The binder covered a mostly polar surface on the target: stretches of helix rich in charged and hydroxyl-bearing side chains, and loops that add an asparagine, a proline, a valine and a threonine. The target is a helix-turn-helix transcriptional regulator from Lactobacillaceae, a class of protein that typically binds DNA. The binder is an antibody Fv, a heavy and a light variable domain. No laboratory measurement informed what follows; structures and binding effects alike were computed.

Target sequence: MKINDILTRELKDPKFAEAYHADKEKSASALALYHTREEAGLTQADLAERANVPQSTIARIERGDNVTFDKLAEIAHAMGKTIKIEFTQ

Starting design: VH: EVQLVESGGGLVKPGGSLRLSCAASGYTVSDYYTHWVRQAPGKGLEWIGYIHAKLDDIHYNEKFKTRFTISVDKAKNSAYLQMNSLRAEDTAVYYCTRADKATKTLLYWGQGTLVTVSS VL: DIQMTQSPSSLSASVGDRVTITCRASEDVDLDLAWYQQKPGKVPKLLIYDADKLQTGVPSRFSGTGSGTDYTLTISSLQPEDVATYFCQQNSGGTYTFGQGTKLEIK

Predicted starting complex, target first:
Amino acid sequence: MKINDILTRELKDPKFAEAYHADKEKSASALALYHTREEAGLTQADLAERANVPQSTIARIERGDNVTFDKLAEIAHAMGKTIKIEFTQ
Amino acid sequence: EVQLVESGGGLVKPGGSLRLSCAASGYTVSDYYTHWVRQAPGKGLEWIGYIHAKLDDIHYNEKFKTRFTISVDKAKNSAYLQMNSLRAEDTAVYYCTRADKATKTLLYWGQGTLVTVSS
Amino acid sequence: DIQMTQSPSSLSASVGDRVTITCRASEDVDLDLAWYQQKPGKVPKLLIYDADKLQTGVPSRFSGTGSGTDYTLTISSLQPEDVATYFCQQNSGGTYTFGQGTKLEIK
């Protein structure tokens, strides 16, 4: 069973849908950072050192906490990456 | 034991130049962020900039970027602050500090060296 | 560069008082905020990091809170040895900027 099939069923509830869409964007940032950092072979401590941010900042973002776009861009730059924003349906 | 000792302060005339030294011991200076911070007599703390020599990461407070330069001499395990075109308002105690690796806060401080810019 | 504004610039309080010092950033610093204490004639000492984490060896009467652009240092019961100037400092965005300081005195 695909995760999208489960989500399609649950997204029929308007309150669930609103919470999911807010949480989904936070989760996407968290997953993107986690995967990009792991692909670069960096620990959270390594990335924090490169980006000159507290290690706790990396941990908060990968946990799904809010982050400013500017902070995320700094961290991406420390990995030699840029951020591409796409608005999708 | 982590220690930082500033030196090279003194009296200099306006328009002059001065190079401050920060001798580090108990750690390898090029592996950490080293910051320079100053404090004018009776005034607050003012961040000047930092360097991480191993990462080649150098950044300045825009106020000082054109006149001040931070560097590291790995062989001497030392950081430096080169100050040019000095003005009376640059009169201050100058500190070097080492950031904590995890928190990036300014945890280790030297005793400071006094720079006086006066005619 | 991110600007940090402290309030008040100075204050006088009695032993045992609850003291509150505020710090406002010109933009969101994402909890990357520290508080320092500088006693007369001494070098600055770290009190709080990550907005609300107490540094090792700092008395528990000190606490920090806040988010976004607004942060607060609280001393729950002022002691005579807390006479000092207090500075907030952001370490967000690749720069380190200090507030102008708050001078705390005992009445």

Binder residues carry the prefix H: or L:, and target residues carry none. Numbers run sequentially along each chain and do not follow an antibody scheme.

In the starting model the heavy chain gathered around Glu49 and Asn52. H:Lys101 and H:Lys104 formed salt bridges with Glu49, H:Tyr33 and H:His52 hydrogen-bonded to it, and H:Tyr50 bonded to Asn52. The light chain covered Pro54 to Thr57, Arg60, and the stretch from Thr68 to Glu74, largely through L:Asp30, L:Leu31 and L:Asp32 in its first CDR loop. This design was the first incumbent.

## Variant 1: H:Tyr50, H:Thr103, L:Leu31 and L:Gly94

The replacements were H:Tyr50→Phe + H:Thr103→Ser + L:Leu31→Phe + L:Gly94→Ala. Together they were computed to be strongly unfavorable, and the incumbent stayed. Beforehand, H:Tyr50 hydrogen-bonded to and packed against Asn52, L:Leu31 packed against Arg60, and the other two made only slight contact, with Pro54 and Glu74. The variant's pose was too uncertain to read new contacts. Phe lacks the hydroxyl of Tyr, so a lost polar contact at Asn52 may have contributed, but four changes came together and none can be blamed alone.

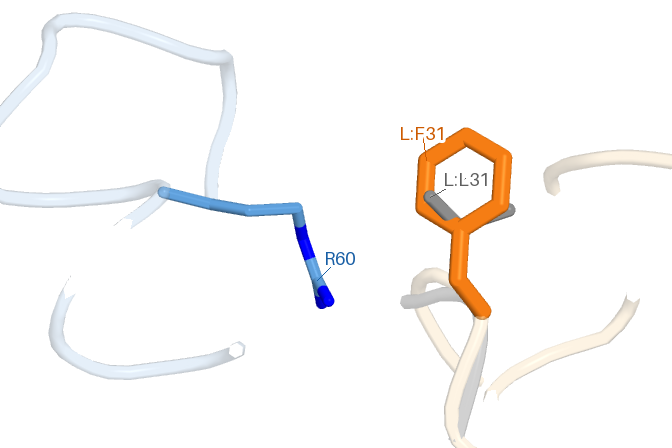
L:Leu31→Phe near target Arg60, laid onto the earlier pose, with the old side chain gray, the new one orange and the target blue. Throughout, dashed lines are the polar contacts of just the one model drawn; the text follows the consensus of the predictions, so the two can differ.

## Variant 2: H:Asp31, H:Tyr50, H:Asp57 and L:Val29

This variant combined H:Asp31→Tyr + H:Tyr50→Asn + H:Asp57→Tyr + L:Val29→Thr. Predicted affinity was essentially unchanged, so the incumbent was kept. H:Asn50 held the hydrogen bond to Asn52 but gave up the packing there. H:Tyr57 packed on Arg50, where Asp had made only light contact, while H:Tyr31 touched Glu49 as slightly as Asp had. The backbone of L:Thr29 bonded to Lys71. Elsewhere H:His59 began packing on Asn52 and H:Lys104 stopped. Gains and losses plausibly offset one another.

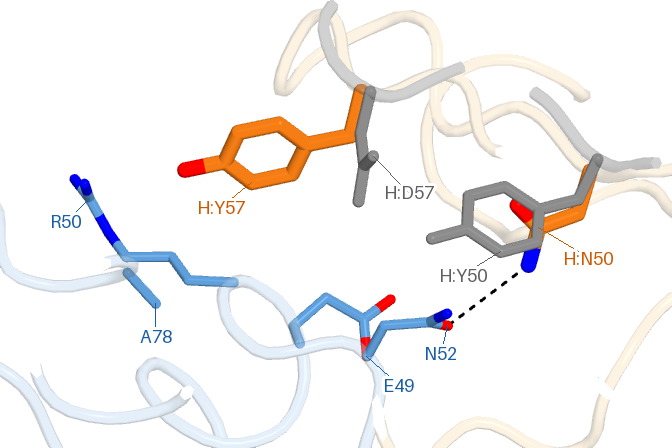
H:Tyr50→Asn and H:Asp57→Tyr, near target Asn52 and Arg50.

## Variant 3: L:Leu31

A single replacement, L:Leu31→Asp, was made in the first light-chain CDR. It was far inferior to the incumbent by the score and was dropped. Leu had packed against Arg60; no reliable pose emerged for Asp. An acidic group might have been expected to suit a positively charged neighbor, yet the prediction went the other way. The likeliest reading is that the nonpolar surface of Leu mattered more here than an opposite charge.

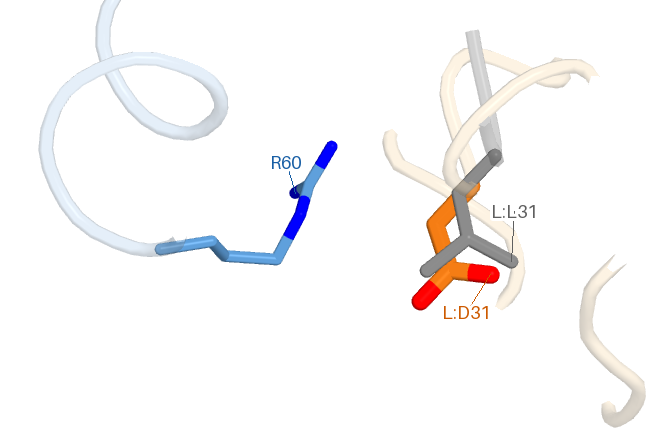
L:Leu31→Asp beside target Arg60.

## Variant 4: H:Lys101

In the third heavy-chain CDR, H:Lys101→Arg exchanged one positive side chain for another. Predicted affinity fell, and the incumbent remained in place. Lys had packed on Glu49 and formed a salt bridge with it. The Arg model was not dependable enough to show what replaced those contacts. Since the charge was conserved, the larger size of Arg may be what suited the site less well.

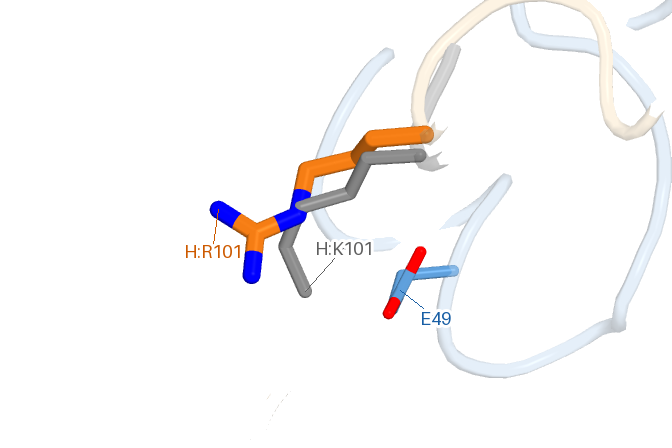
H:Lys101→Arg facing target Glu49.

## Variant 5: H:Ala102 and L:Tyr96

The pair was H:Ala102→Phe + L:Tyr96→Ser, one in each chain's third CDR. It was computed to be highly unfavorable, and neither replacement was carried forward. H:Ala102 had shared a backbone-to-backbone hydrogen bond with Gln55, and L:Tyr96 had bonded to Asn52. The new arrangement was not resolved with confidence. A bulky Phe may have crowded a place that held only a methyl group, though the pair does not separate its effect from that of L:Ser96.

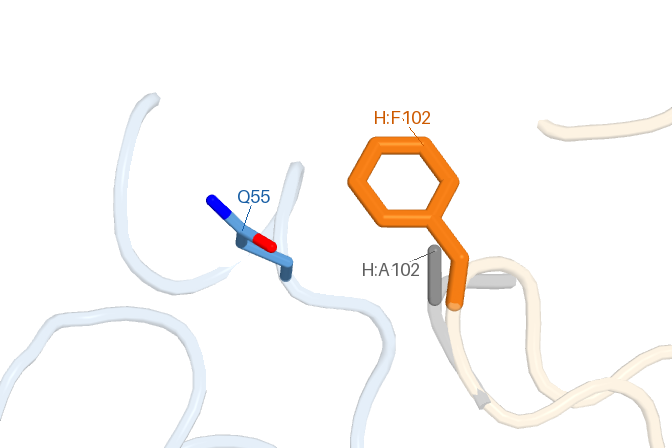
H:Ala102→Phe near target Gln55.

## Variant 6: L:Val29

L:Val29→Asp placed an acid in the first light-chain CDR. By the score it was much inferior, and the incumbent stood. Val had made only slight contact with Lys71, and the position of Asp could not be trusted. The contacts do not account for so large a drop. Because Thr at this position had been part of an even result, the added charge, more than polarity as such, is the likelier problem.

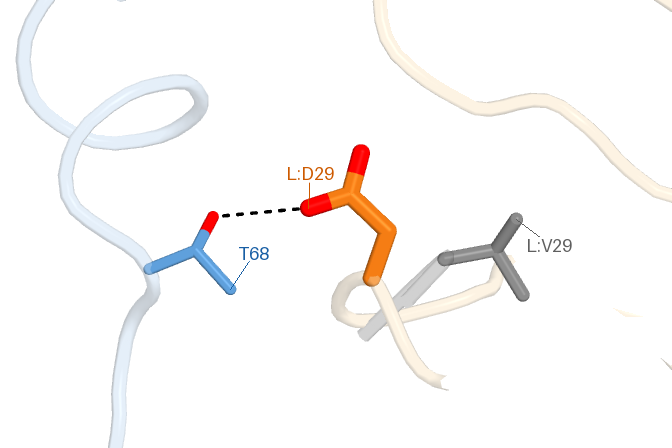
L:Val29→Asp, with target Thr68 nearby.

## Variant 7: H:Tyr50

H:Tyr50→Leu was tested alone in the second heavy-chain CDR. Predicted affinity fell, and Tyr was retained. Tyr had both packed on Asn52 and hydrogen-bonded to it; the contacts of Leu could not be read from an uncertain pose. Leu has no polar group to offer an asparagine, which probably explains at least part of the loss.

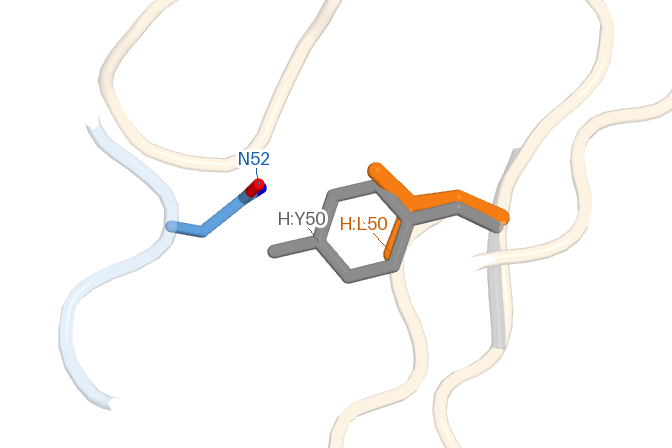
H:Tyr50→Leu at target Asn52.

## Variant 8: L:Leu31 and L:Gly94

Here L:Leu31→Phe was joined with L:Gly94→Val. The result was computed to be markedly unfavorable, leaving the incumbent untouched. The original Leu packed on Arg60, and L:Gly94 lay lightly against Glu74. Neither new side chain settled into a trustworthy position. Added bulk may have been hard to accommodate, but which of the two sites suffered remains unknown.

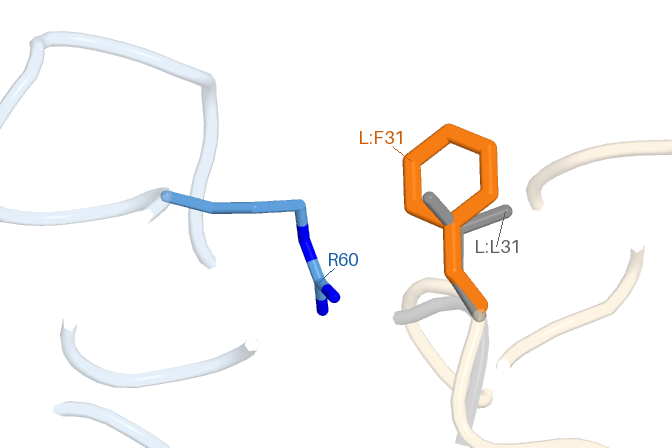
L:Leu31→Phe by target Arg60, in the variant that also changed L:Gly94.

## Variant 9: H:Ala102

H:Ala102→Ser added one hydroxyl in the third heavy-chain CDR. It was neither superior nor inferior by the score, and the incumbent kept its Ala. The backbone hydrogen bond with Gln55 was present before and after. Ser is nearly as small as Ala, which probably let the loop keep its place.

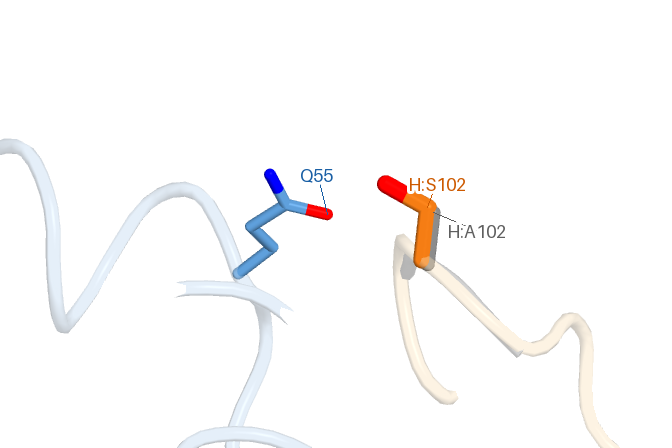
H:Ala102→Ser near target Gln55.

## Variant 10: H:Thr103, L:Asp30, L:Asp32 and L:Gly93

Four replacements were combined: H:Thr103→Asn + L:Asp30→Gln + L:Asp32→Glu + L:Gly93→Leu. The set was computed to be favorable and became the new incumbent. L:Gln30 kept its backbone bond to Arg60 and its side-chain bond to the backbone of Thr68, and it packed on Val67, Thr68 and Lys71, where Asp had packed on Thr68 alone. L:Glu32 retained the Thr57 bond and the Lys71 salt bridge but not the one to Arg60. L:Leu93 packed on Asp70, Lys71 and Glu74; the backbone bond to Glu74 passed to L:Gly94. H:Asn103 still only grazed Pro54. The longer light-chain side chains probably covered more of the target, although the credit cannot be divided.

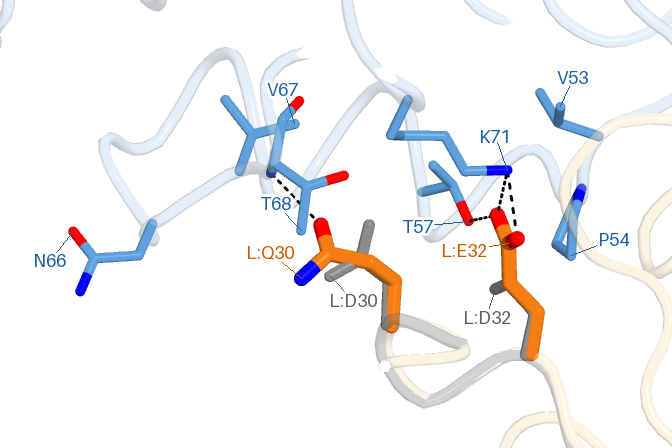
L:Asp30→Gln and L:Asp32→Glu among target Thr57, Val67, Thr68 and Lys71.

## Variant 11: H:Tyr50 and H:Leu55

This variant carried H:Tyr50→Asp + H:Leu55→Pro, both in the second heavy-chain CDR. It was inferior by the score, and the incumbent held. H:Tyr50 had packed on Asn52 and H:Leu55 on Glu49; neither replacement kept a steady contact. The hydrogen bonds from H:Tyr33 and H:His52 to Glu49 also disappeared, and H:Lys104 shifted its packing from Glu49 to Pro54. The smaller side chains likely gave up useful surface, but the two effects were not separated.

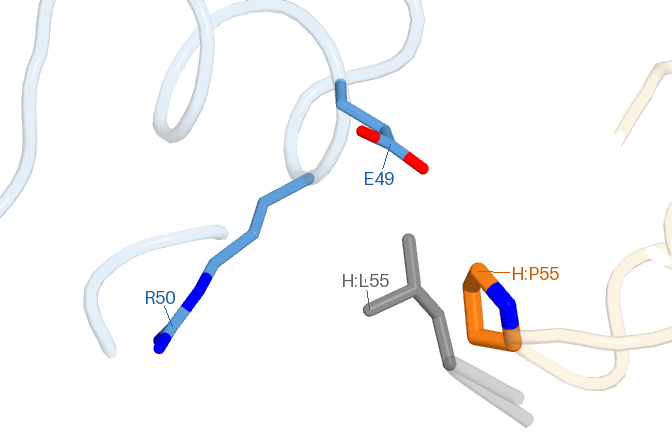
H:Leu55→Pro near target Glu49 and Arg50.

## Variant 12: L:Gln30

L:Gln30→Phe put an aromatic ring in the first light-chain CDR. Predicted affinity barely moved, and Gln stayed in the incumbent. Phe packed more widely, on Thr57, Arg60, Ile61, Asn66, Val67 and Lys71, and the backbone bond to Arg60 survived. Against that, the side-chain bond to the backbone of Thr68 was lost, as were packing by L:Asp28 and L:Glu32 and the L:Gly94 bond to Glu74. Extra nonpolar contact seems to have been paid for in polar contact.

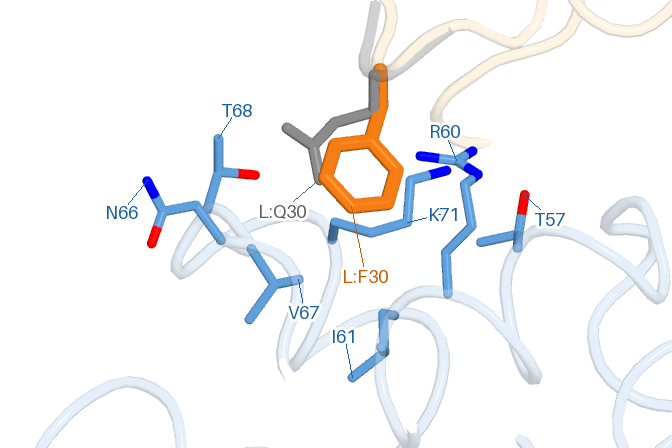
L:Gln30→Phe among target Arg60, Ile61, Val67 and Lys71.

## Variant 13: H:Asp31

H:Asp31→Glu lengthened an acidic side chain in the first heavy-chain CDR. It was computed to be favorable, and Glu was carried forward. Both residues made only slight contact with Glu49, and two light-chain packing contacts, L:Gln30 on Lys71 and L:Glu32 on Thr57, dropped out. Nothing in these contacts explains the gain; two like charges near each other would, if anything, suggest the opposite.

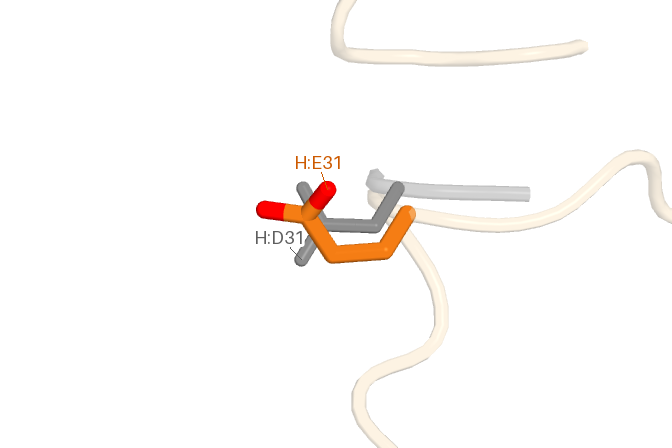
H:Asp31→Glu, with no target residue close enough to be drawn.

## Variant 14: H:Asp57 and L:Asn91

The replacements were H:Asp57→Ser + L:Asn91→Phe. Predicted affinity rose, and the pair entered the incumbent. H:Asp57 had lightly touched Arg50 and Asn52, whereas Ser made no steady contact. L:Asn91 had only brushed Pro54; Phe packed against it. L:Gln30 also packed on Lys71 again. An aromatic ring against a proline is a plausible source of the gain, but H:Ser57 arrived at the same time and may have shared in it.

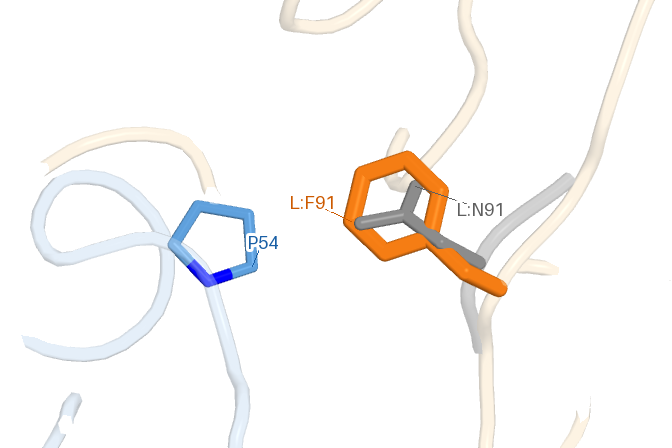
L:Asn91→Phe against target Pro54.

## Variant 15: L:Tyr96

L:Tyr96→Gly removed a whole side chain from the third light-chain CDR. The score was about level, so the incumbent kept Tyr. In this incumbent Tyr only skimmed Asn52, and Gly did not reach it steadily. The L:Gly94 backbone bond to Glu74 was lost as well. With so little contact to begin with, the side chain probably contributed little.

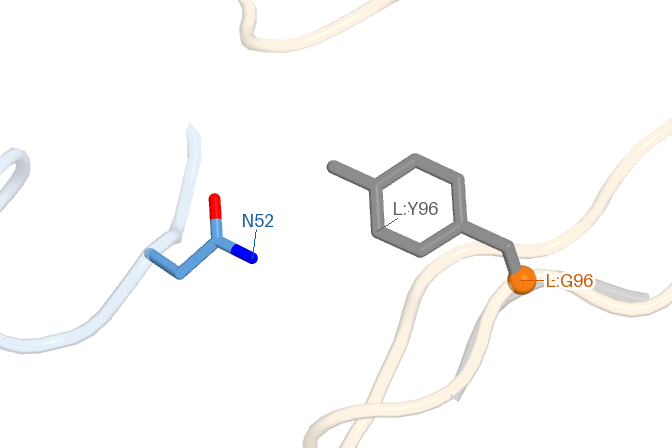
L:Tyr96→Gly near target Asn52.

## Variant 16: H:Leu55

H:Leu55→Ile swapped one nonpolar side chain for another in the second heavy-chain CDR. Predicted affinity stayed about where it was, and Leu was retained. Leu had packed on Glu49 and Arg50, while Ile touched both only lightly. Their similar size and nonpolar character may explain why the thinner contact cost so little.

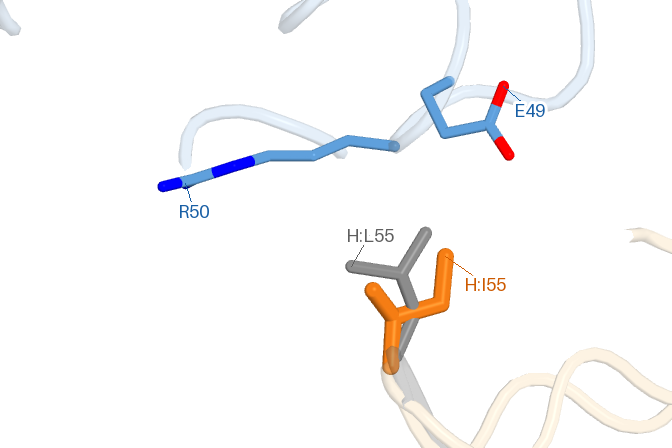
H:Leu55→Ile by target Glu49 and Arg50.

## Variant 17: H:Ala102, H:Asn103, L:Leu93 and L:Tyr96

The set was H:Ala102→Val + H:Asn103→Lys + L:Leu93→Ile + L:Tyr96→Arg. It was computed to be unfavorable, and the incumbent was left as it was. H:Val102 preserved the backbone bond with Gln55, and H:Lys103 met Pro54 as lightly as Asn had. L:Ile93 kept its packing on Lys71 and Glu74 but lost Asp70. L:Arg96 gained hydrogen bonds to both the side chain and the backbone of Asn52, and L:Gln30 gained bonds to Thr68 and the backbone of Asn66. More polar contacts did not bring a better score, and the contacts do not show which replacement was responsible.

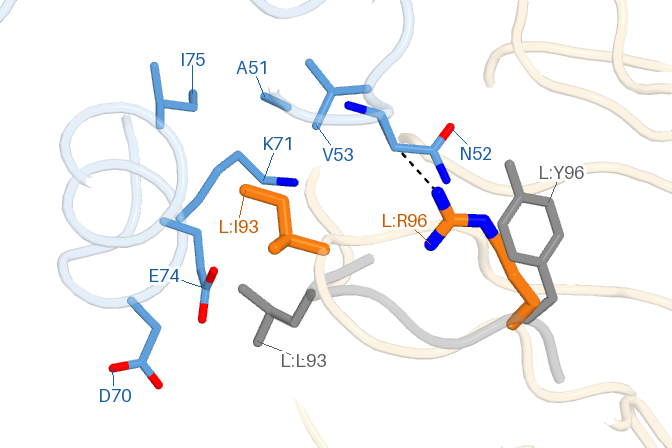
L:Leu93→Ile and L:Tyr96→Arg, near target Lys71, Glu74 and Asn52.

## The final design

The best design was the incumbent set by variant 14. It differed from the start by H:Asp31→Glu, H:Asp57→Ser, H:Thr103→Asn, L:Asp30→Gln, L:Asp32→Glu, L:Asn91→Phe and L:Gly93→Leu. Its predicted affinity was far above that of the starting design, and its interface was modelled with confidence.

Final design: VH: EVQLVESGGGLVKPGGSLRLSCAASGYTVSEYYTHWVRQAPGKGLEWIGYIHAKLDSIHYNEKFKTRFTISVDKAKNSAYLQMNSLRAEDTAVYYCTRADKANKTLLYWGQGTLVTVSS VL: DIQMTQSPSSLSASVGDRVTITCRASEDVQLELAWYQQKPGKVPKLLIYDADKLQTGVPSRFSGTGSGTDYTLTISSLQPEDVATYFCQQFSLGTYTFGQGTKLEIK

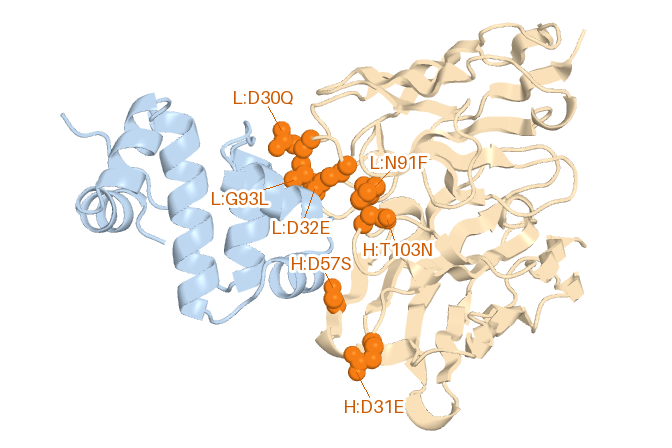
The whole final complex, target pale blue and binder pale orange, with side chains that differ from the start as orange spheres.

## What this target wants from a binder

The predictions favored a positively charged heavy-chain cluster at Glu49. H:Lys101 was preferred to Arg there, and H:Lys104 kept its salt bridge in the final model, though it was never varied. At H:50, Tyr was the safest choice beside Asn52: Leu was worse alone, Phe and Asp appeared only in losing combinations, and Asn came through in an even one. H:102 favored a small residue, with Ala and Ser equivalent; Phe and Val were seen only in losing sets. H:55 accepted Leu or Ile, while Pro remains doubtful.

On the light chain, the predictions favored Leu at L:31, facing Arg60. Asp failed clearly on its own, and Phe failed twice in company. L:30 did equally well with Gln or Phe. Glu at L:32, Leu at L:93 and Phe at L:91 belonged to winning combinations and offered contact with Lys71, the Asp70 to Glu74 stretch and Pro54 respectively, but none was proven singly. An acid at L:29 is best avoided. L:96 looked open to change, since Gly matched Tyr in the later design.

Two cautions remain. H:Asp31→Glu helped without a visible reason, and added hydrogen bonds did not guarantee a gain. Contacts were a useful guide to this surface, but an incomplete one.